# Substitutions in a minibinder against a Kosmotoga pacifica SLT domain protein

The target is the transglycosylase SLT domain-containing protein of Kosmotoga pacifica.

Target sequence: MVRQDQIREWVQKVIVKPQPDADLMIAIATVESSLNPVAYNERTKAAGLFQLTPICLKDLRERFALPTDPFDPKQAAKSATVYVSWLMKQFPEDLTLVLASWNWRIENVRKWLKGEKELPEETRNFVHRVLSEWEKLKKEKEE

Starting binder sequence: NIEEAFSYAYRATELELDYQLYKLNEEEKEAKASGASGSRFREIEEGKAIVREMMKELKELKAAFDAAMAQ

Here is the predicted structure of the unmutated complex.
Amino acid sequence: MVRQDQIREWVQKVIVKPQPDADLMIAIATVESSLNPVAYNERTKAAGLFQLTPICLKDLRERFALPTDPFDPKQAAKSATVYVSWLMKQFPEDLTLVLASWNWRIENVRKWLKGEKELPEETRNFVHRVLSEWEKLKKEKEE
Amino acid sequence: NIEEAFSYAYRATELELDYQLYKLNEEEKEAKASGASGSRFREIEEGKAIVREMMKELKELKAAFDAAMAQ
Repeated sequence: MVRQDQIREWVQKVIVKPQPDADLMIAIATVESSLNPVAYNERTKAAGLFQLTPICLKDLRERFALPTDPFDPKQAAKSATVYVSWLMKQFPEDLTLVLASWNWRIENVRKWLKGEKELPEETRNFVHRVLSEWEKLKKEKEE
Repeated sequence: NIEEAFSYAYRATELELDYQLYKLNEEEKEAKASGASGSRFREIEEGKAIVREMMKELKELKAAFDAAMAQ
């Protein structure tokens, strides 16, 4: 399993604006893969520490010039950080929308916000689990 | 347009309130597991009631908005 401090180090070295909180990225990885760098979902083809899908990998390559091996946890963490930073630009101060867009793609979230689609229960659960994990990590640091 | 702006605000607020209720449900599970006091459970239920009332008010606001736009 990948350690939380490894993810924190990799995330903090990515130069982006806005910079995602490293504990938020740890929370995403925890919910996606339980920090397993070789996790693989046969149905969705989601791969690695951040469960990067073929669609997300294509977008990373084409939009961000980041060809990414999803099973390399360092590459995955850096690319996921860039992607989340981009989502944060799209929904400033709306972290629930950022997380929904990570799970369900921004195009679908925008249709949902217009009332044209319904938010999947899976996406709602993902948002809840990540935010809960993130608050837990912040609370542990305060103790 | 005003309808899209309202839809955005409504759905973003709804998702935030869903999360607040989710957190309270998780707190209840933790309280059960730890053998917490009856006063802790009452506190959690009071919080849920507040969130549910806010959800109701949000739905009423949507209904009022939809009625106004139909005129």

All structures and effects on binding described here are computed, not measured.

## Y8R and D18S

In the starting binder, Y8 lies against target F91, L97 and L113 and hydrogen-bonds to D94, while binder D18 forms a salt bridge with target R124. Predicted affinity rises with Y8R and D18S, and this mutant becomes the reference.

R8 keeps the F91 and L113 contacts and pairs with the negative charge of D94. S18 hydrogen-bonds to target R124 and H128, and binder E14 takes over the R124 salt bridge. Either substitution could explain the gain.

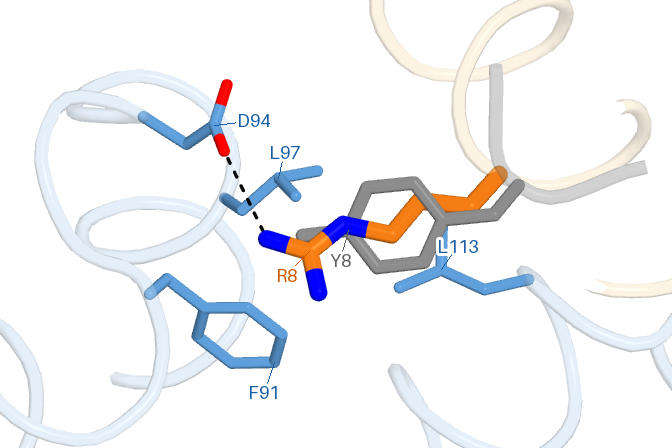
Y8R beside target F91, D94, L97 and L113, with the old side chain gray, the new one orange and target residues blue. These views use one predicted model apiece and draw its polar contacts as dashes; the text goes by what most predictions agree on, which may be fewer bonds.

## R11L and Y19N

Binder R11 rests on target W112 and L113 and hydrogen-bonds to the W112 backbone. Binder Y19 lies along target H128, L131, S132 and E135, with hydrogen bonds to each. The modelled interface deteriorates sharply with R11L and Y19N.

L11 keeps the nonpolar contacts but cannot form the side-chain hydrogen bond. N19 no longer reaches S132 or E135, and the R8 salt bridge also disappears. These losses probably add up.

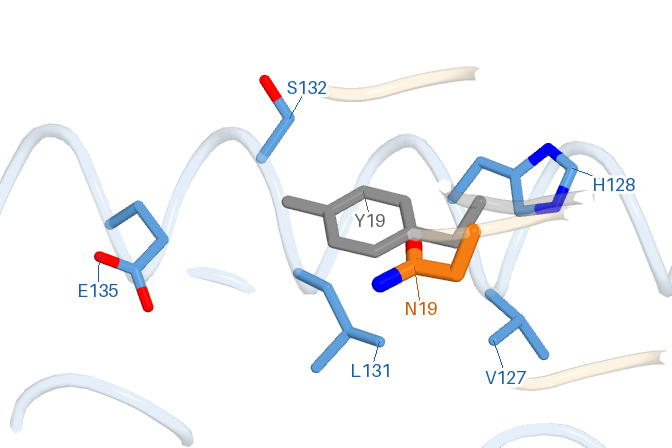
Y19N near target H128, L131, S132 and E135.

## R11F and Y19L

This mutant puts hydrophobic residues in place of R11, on target W112 and L113, and Y19, on the target helix bearing H128. It is a far poorer predicted binder.

No reliable bound arrangement emerges. Neither new side chain can hydrogen-bond, which may matter at these partly polar sites.

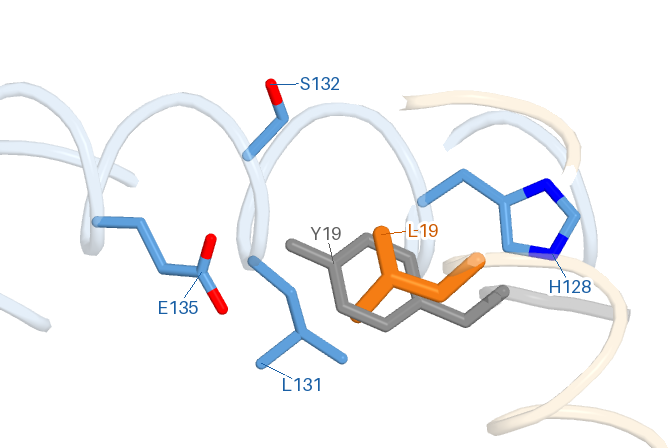
Y19L with target H128, L131, S132 and E135.

## Y19L and Y22E

Binder Y19 and Y22, about a helical turn apart, both touch target H128. When they become leucine and glutamate, predicted affinity falls steeply.

The binder shifts, placing L19 against target T96, V127 and H128. E22 gains a salt bridge to R124, but those of binder R8 and E14 break, and binder E16 sits near the like-charged target D94. The tyrosines may help hold the helix in register.

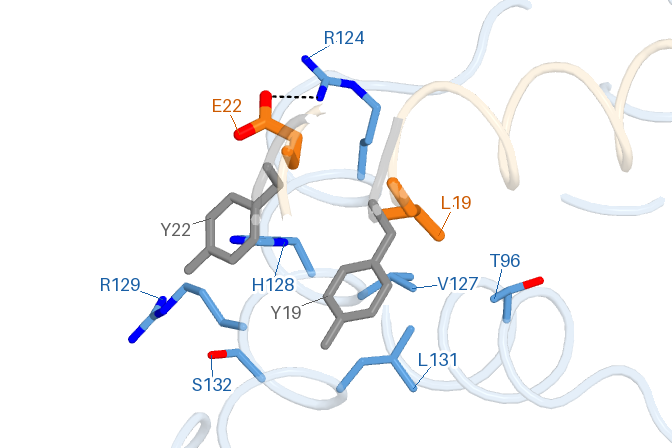
Y19L and Y22E among target T96, R124, V127, H128 and L131.

## E14D and Y22E

E14D shortens the binder side chain paired with target R124, and Y22E removes a ring from target H128. The mutant is predicted to bind much more weakly.

Its placement is uncertain, so new contacts cannot be assigned. Since Y19 is retained, the result suggests that the reach of E14, the ring of Y22 or both also matter.

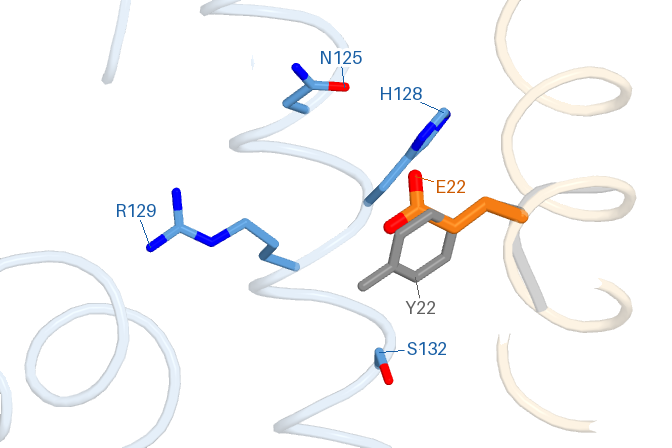
Y22E near target H128 and R129, with the mutant superimposed on the reference pose.

## R8Y and A9P

R8Y restores tyrosine where the binder's arginine touches target F91 and L113 and pairs with D94. A9P alters a neighbor with no stable target contact. Predicted affinity is essentially unchanged, and the reference stays.

Y8 lies against L97 and L113 and makes a backbone hydrogen bond with L113, while binder E4 meets target K114. These contacts may offset the lost salt bridge. The result hints that D18S contributed to the earlier gain, although the proline confounds the comparison.

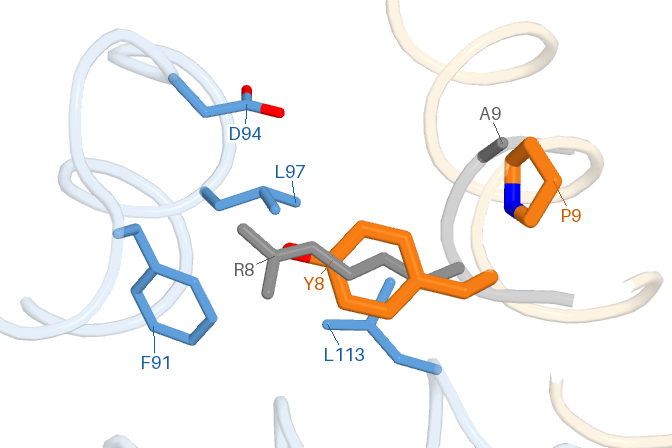
R8Y and A9P beside target F91, D94, L97 and L113.

## S7N and L21M

Binder S7 hydrogen-bonds to the backbone of target L113, whereas binder L21 has no persistent partner on the target. With S7N and L21M the modelled interface improves, and both substitutions join the reference.

N7 only grazes L113, and M21 makes no lasting contact. Binder L15 exchanges target W112 for V127. The contacts offer no clear explanation for the gain.

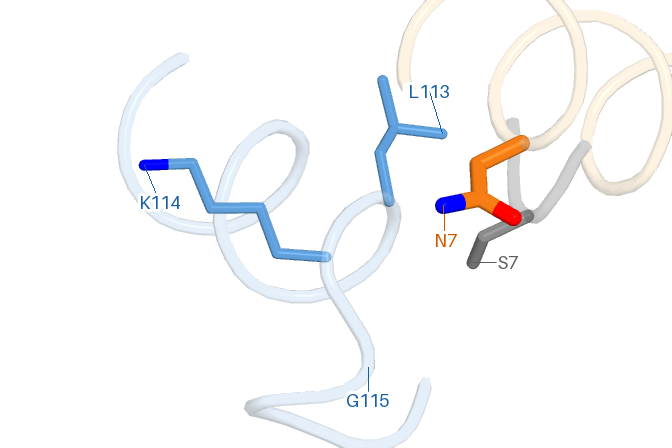
S7N next to target L113, K114 and G115.

## E3R and Y19L

E3R reverses a binder charge that has no regular contact with the target, and Y19L removes the ring that spans target H128 to E135. Predicted affinity falls by a wide margin.

The model finds no dependable binding position. Because E3 lies outside the interface, loss of the tyrosine is the likelier cause.

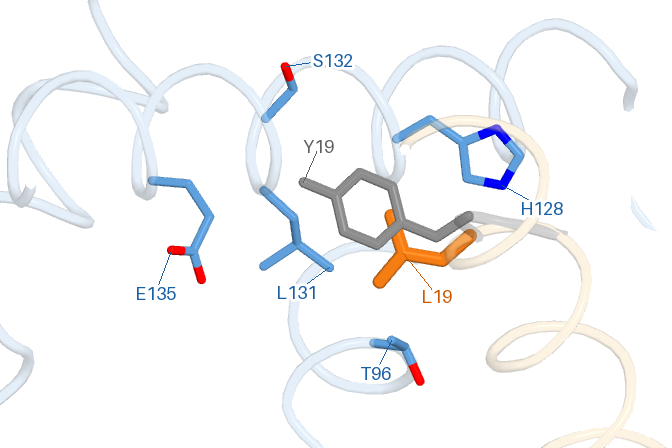
Y19L near target T96, H128, L131, S132 and E135.

## R11F and A12R

In the current reference, R11 leans on target W112 and L113, and A12 sits against target D94 and L97. The R11F and A12R mutant is a poorer predicted binder.

F11 retains both contacts and adds target G115. R12 forms a salt bridge with D94 but leaves L97, and binder R8 loses a hydrogen bond to the target P92 backbone. A second arginine near D94 may disturb the first.

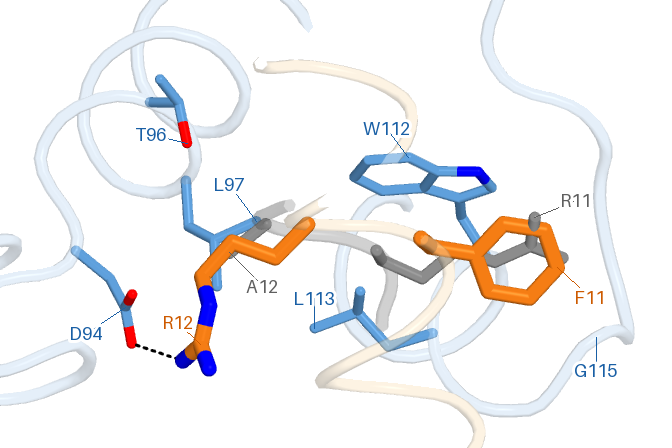
R11F and A12R with target D94, L97, W112, L113 and G115.

## R11L and Y22G

These substitutions replace binder R11, on target W112 and L113, and binder Y22, on target H128. The design is predicted to bind far more weakly.

No convincing complex forms. Leucine kept the W112 and L113 contacts in an earlier mutant, so suspicion falls on glycine, which removes the ring and tends to destabilize helices. The two effects are not separated.

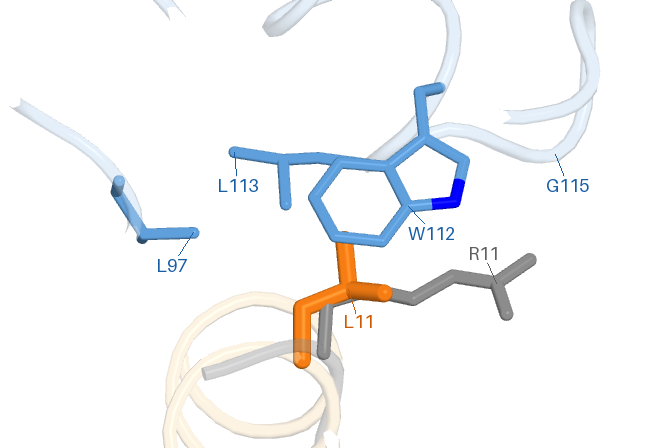
R11L near target L97, W112 and L113, with the mutant overlaid on the reference pose.

## A12H and K23R

A12H enlarges the binder residue facing target D94 and L97, and K23R changes the one that forms a salt bridge with target E135. Predicted affinity falls.

R23 preserves the bridge, H12 hydrogen-bonds to target D94 and T96, and binder R11 pairs with target E118. However, binder R8 loses F91, P92 and L97. Bulk at position 12 again appears to displace R8.

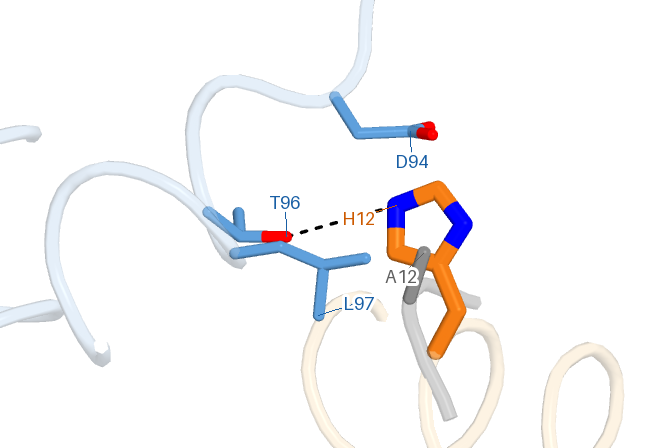
A12H against target D94, T96 and L97.

## R11A and Y19L

R11A trims the binder side chain covering target W112 and L113, while Y19L removes the hydroxyl and ring beside target L131, S132 and E135. The modelled interface deteriorates severely.

The binder cannot be placed with confidence, plausibly because two separate anchoring points are weakened together.

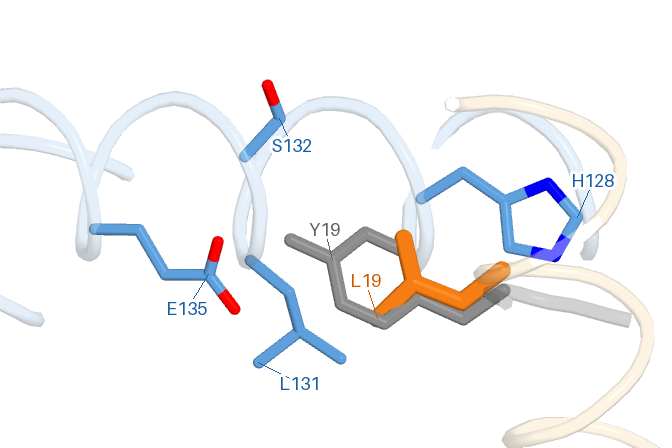
Y19L alongside target H128, L131, S132 and E135.

## R8H and A12M

Binder R8 touches target F91 and L97, hydrogen-bonds to the P92 backbone and pairs with D94. Binder A12 also meets D94 and L97. A large fall in predicted affinity follows R8H and A12M.

H8 contacts only L97 and L113, and M12 gains no partner over alanine. Binder L15 moves from target V127 to W112. The shorter, mostly neutral histidine probably cannot replace arginine at the target loop, and methionine may add crowding.

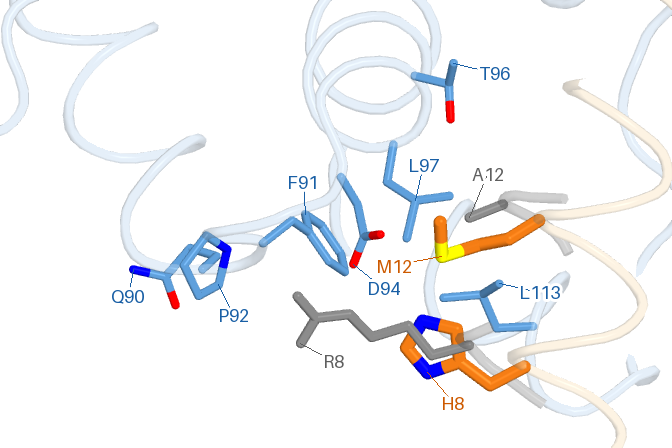
R8H and A12M near target F91, P92, D94, L97 and L113.

## R8F and R11Q

This mutant replaces binder R8, at the target loop from F91 to D94, and binder R11, on target W112 and L113. It is predicted to bind more weakly.

F8 adopts the contacts of the restored tyrosine, including the backbone hydrogen bond with L113. Q11 keeps W112 and L113, and binder L15 again trades V127 for W112. Since tyrosine was tolerated at position 8, the missing hydroxyl or the loss of R11 may be responsible.

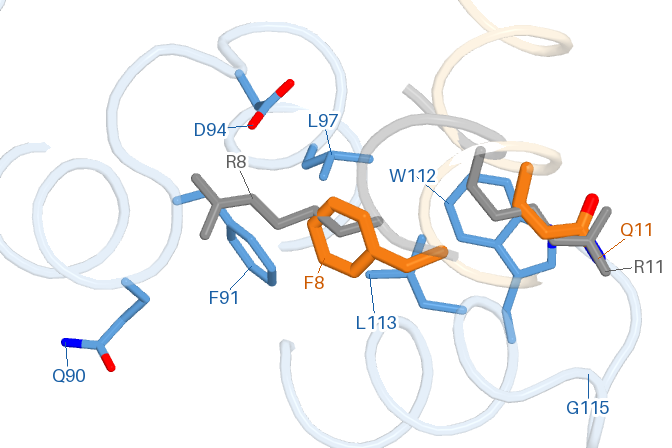
R8F and R11Q with target F91, D94, L97, W112 and L113.

## L15E and Y19M

Binder L15 nestles against target T96, R124 and V127, one turn from the Y19 site at target H128 to E135. L15E with Y19M gives a much poorer predicted binder.

The bound position is unresolved. Glutamate would bring charge into a largely nonpolar contact, and methionine lacks the ring and hydroxyl of tyrosine.

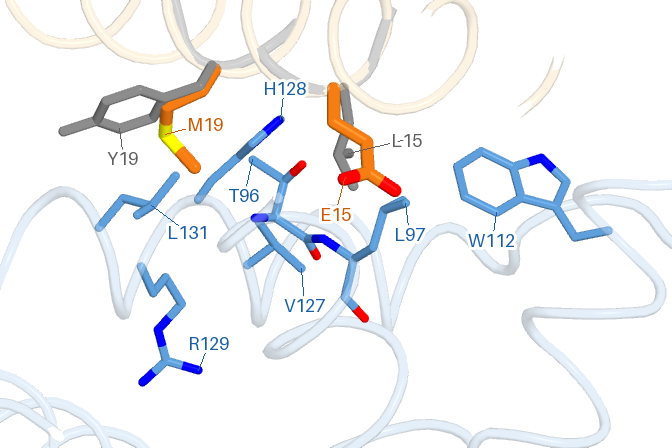
L15E and Y19M near target T96, V127, H128 and L131, with the mutant superimposed on the reference pose.

## E14F and S18G

Binder E14 now only brushes target W112 and R124, while binder S18 hydrogen-bonds to R124 and H128. With E14F and S18G, predicted affinity falls sharply.

No trustworthy placement results. The mutant probably suffers from losing both polar groups near R124, and glycine may also loosen the helix.

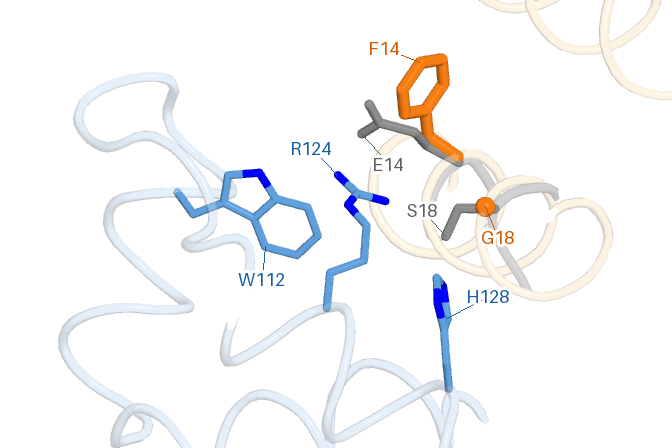
E14F and S18G near target W112, R124 and H128, with the mutant overlaid on the reference pose.

## The resulting design

The best design carries S7N, Y8R, D18S and L21M. It is predicted to bind far more tightly than the starting binder, and its interface is modelled with confidence.

Final binder sequence: NIEEAFNRAYRATELELSYQMYKLNEEEKEAKASGASGSRFREIEEGKAIVREMMKELKELKAAFDAAMAQ

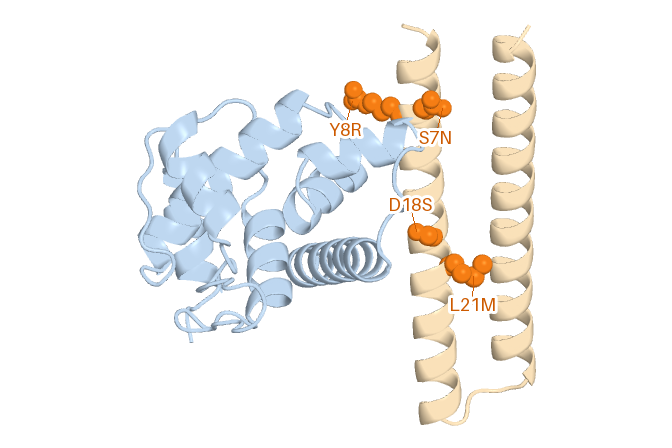
The final complex, with the target pale blue, the binder pale orange and the side chains that differ from the start as orange spheres.

## What the target favors

The predictions favor an interface carried by the binder's first helix, although paired substitutions leave each position's share uncertain. The strongest case is for tyrosine at 19, lying along target H128, L131, S132 and E135. Every mutant with asparagine, leucine or methionine there is a far poorer predicted binder. Beside it, the models favor tyrosine at 22 against H128 and a positive side chain at 23 for E135.

In the middle, the favored residues are leucine at 15 against target T96 and V127, glutamate at 14 near R124, and a small polar serine at 18 for R124 and H128.

At the other end, arginine at 8 suits the target's F91 to D94 loop, with tyrosine a possible alternative. Arginine at 11 covers W112 and L113, and alanine at 12 appears to leave room for R8. Asparagine at 7 and methionine at 21 accompany a predicted gain without a clear structural role.

The predictions argue against enlarging position 12, replacing R11 or either of Y19 and Y22, placing charge at 15, and putting glycine in the contact helix. New salt bridges are not favored when they come at the cost of the existing fit.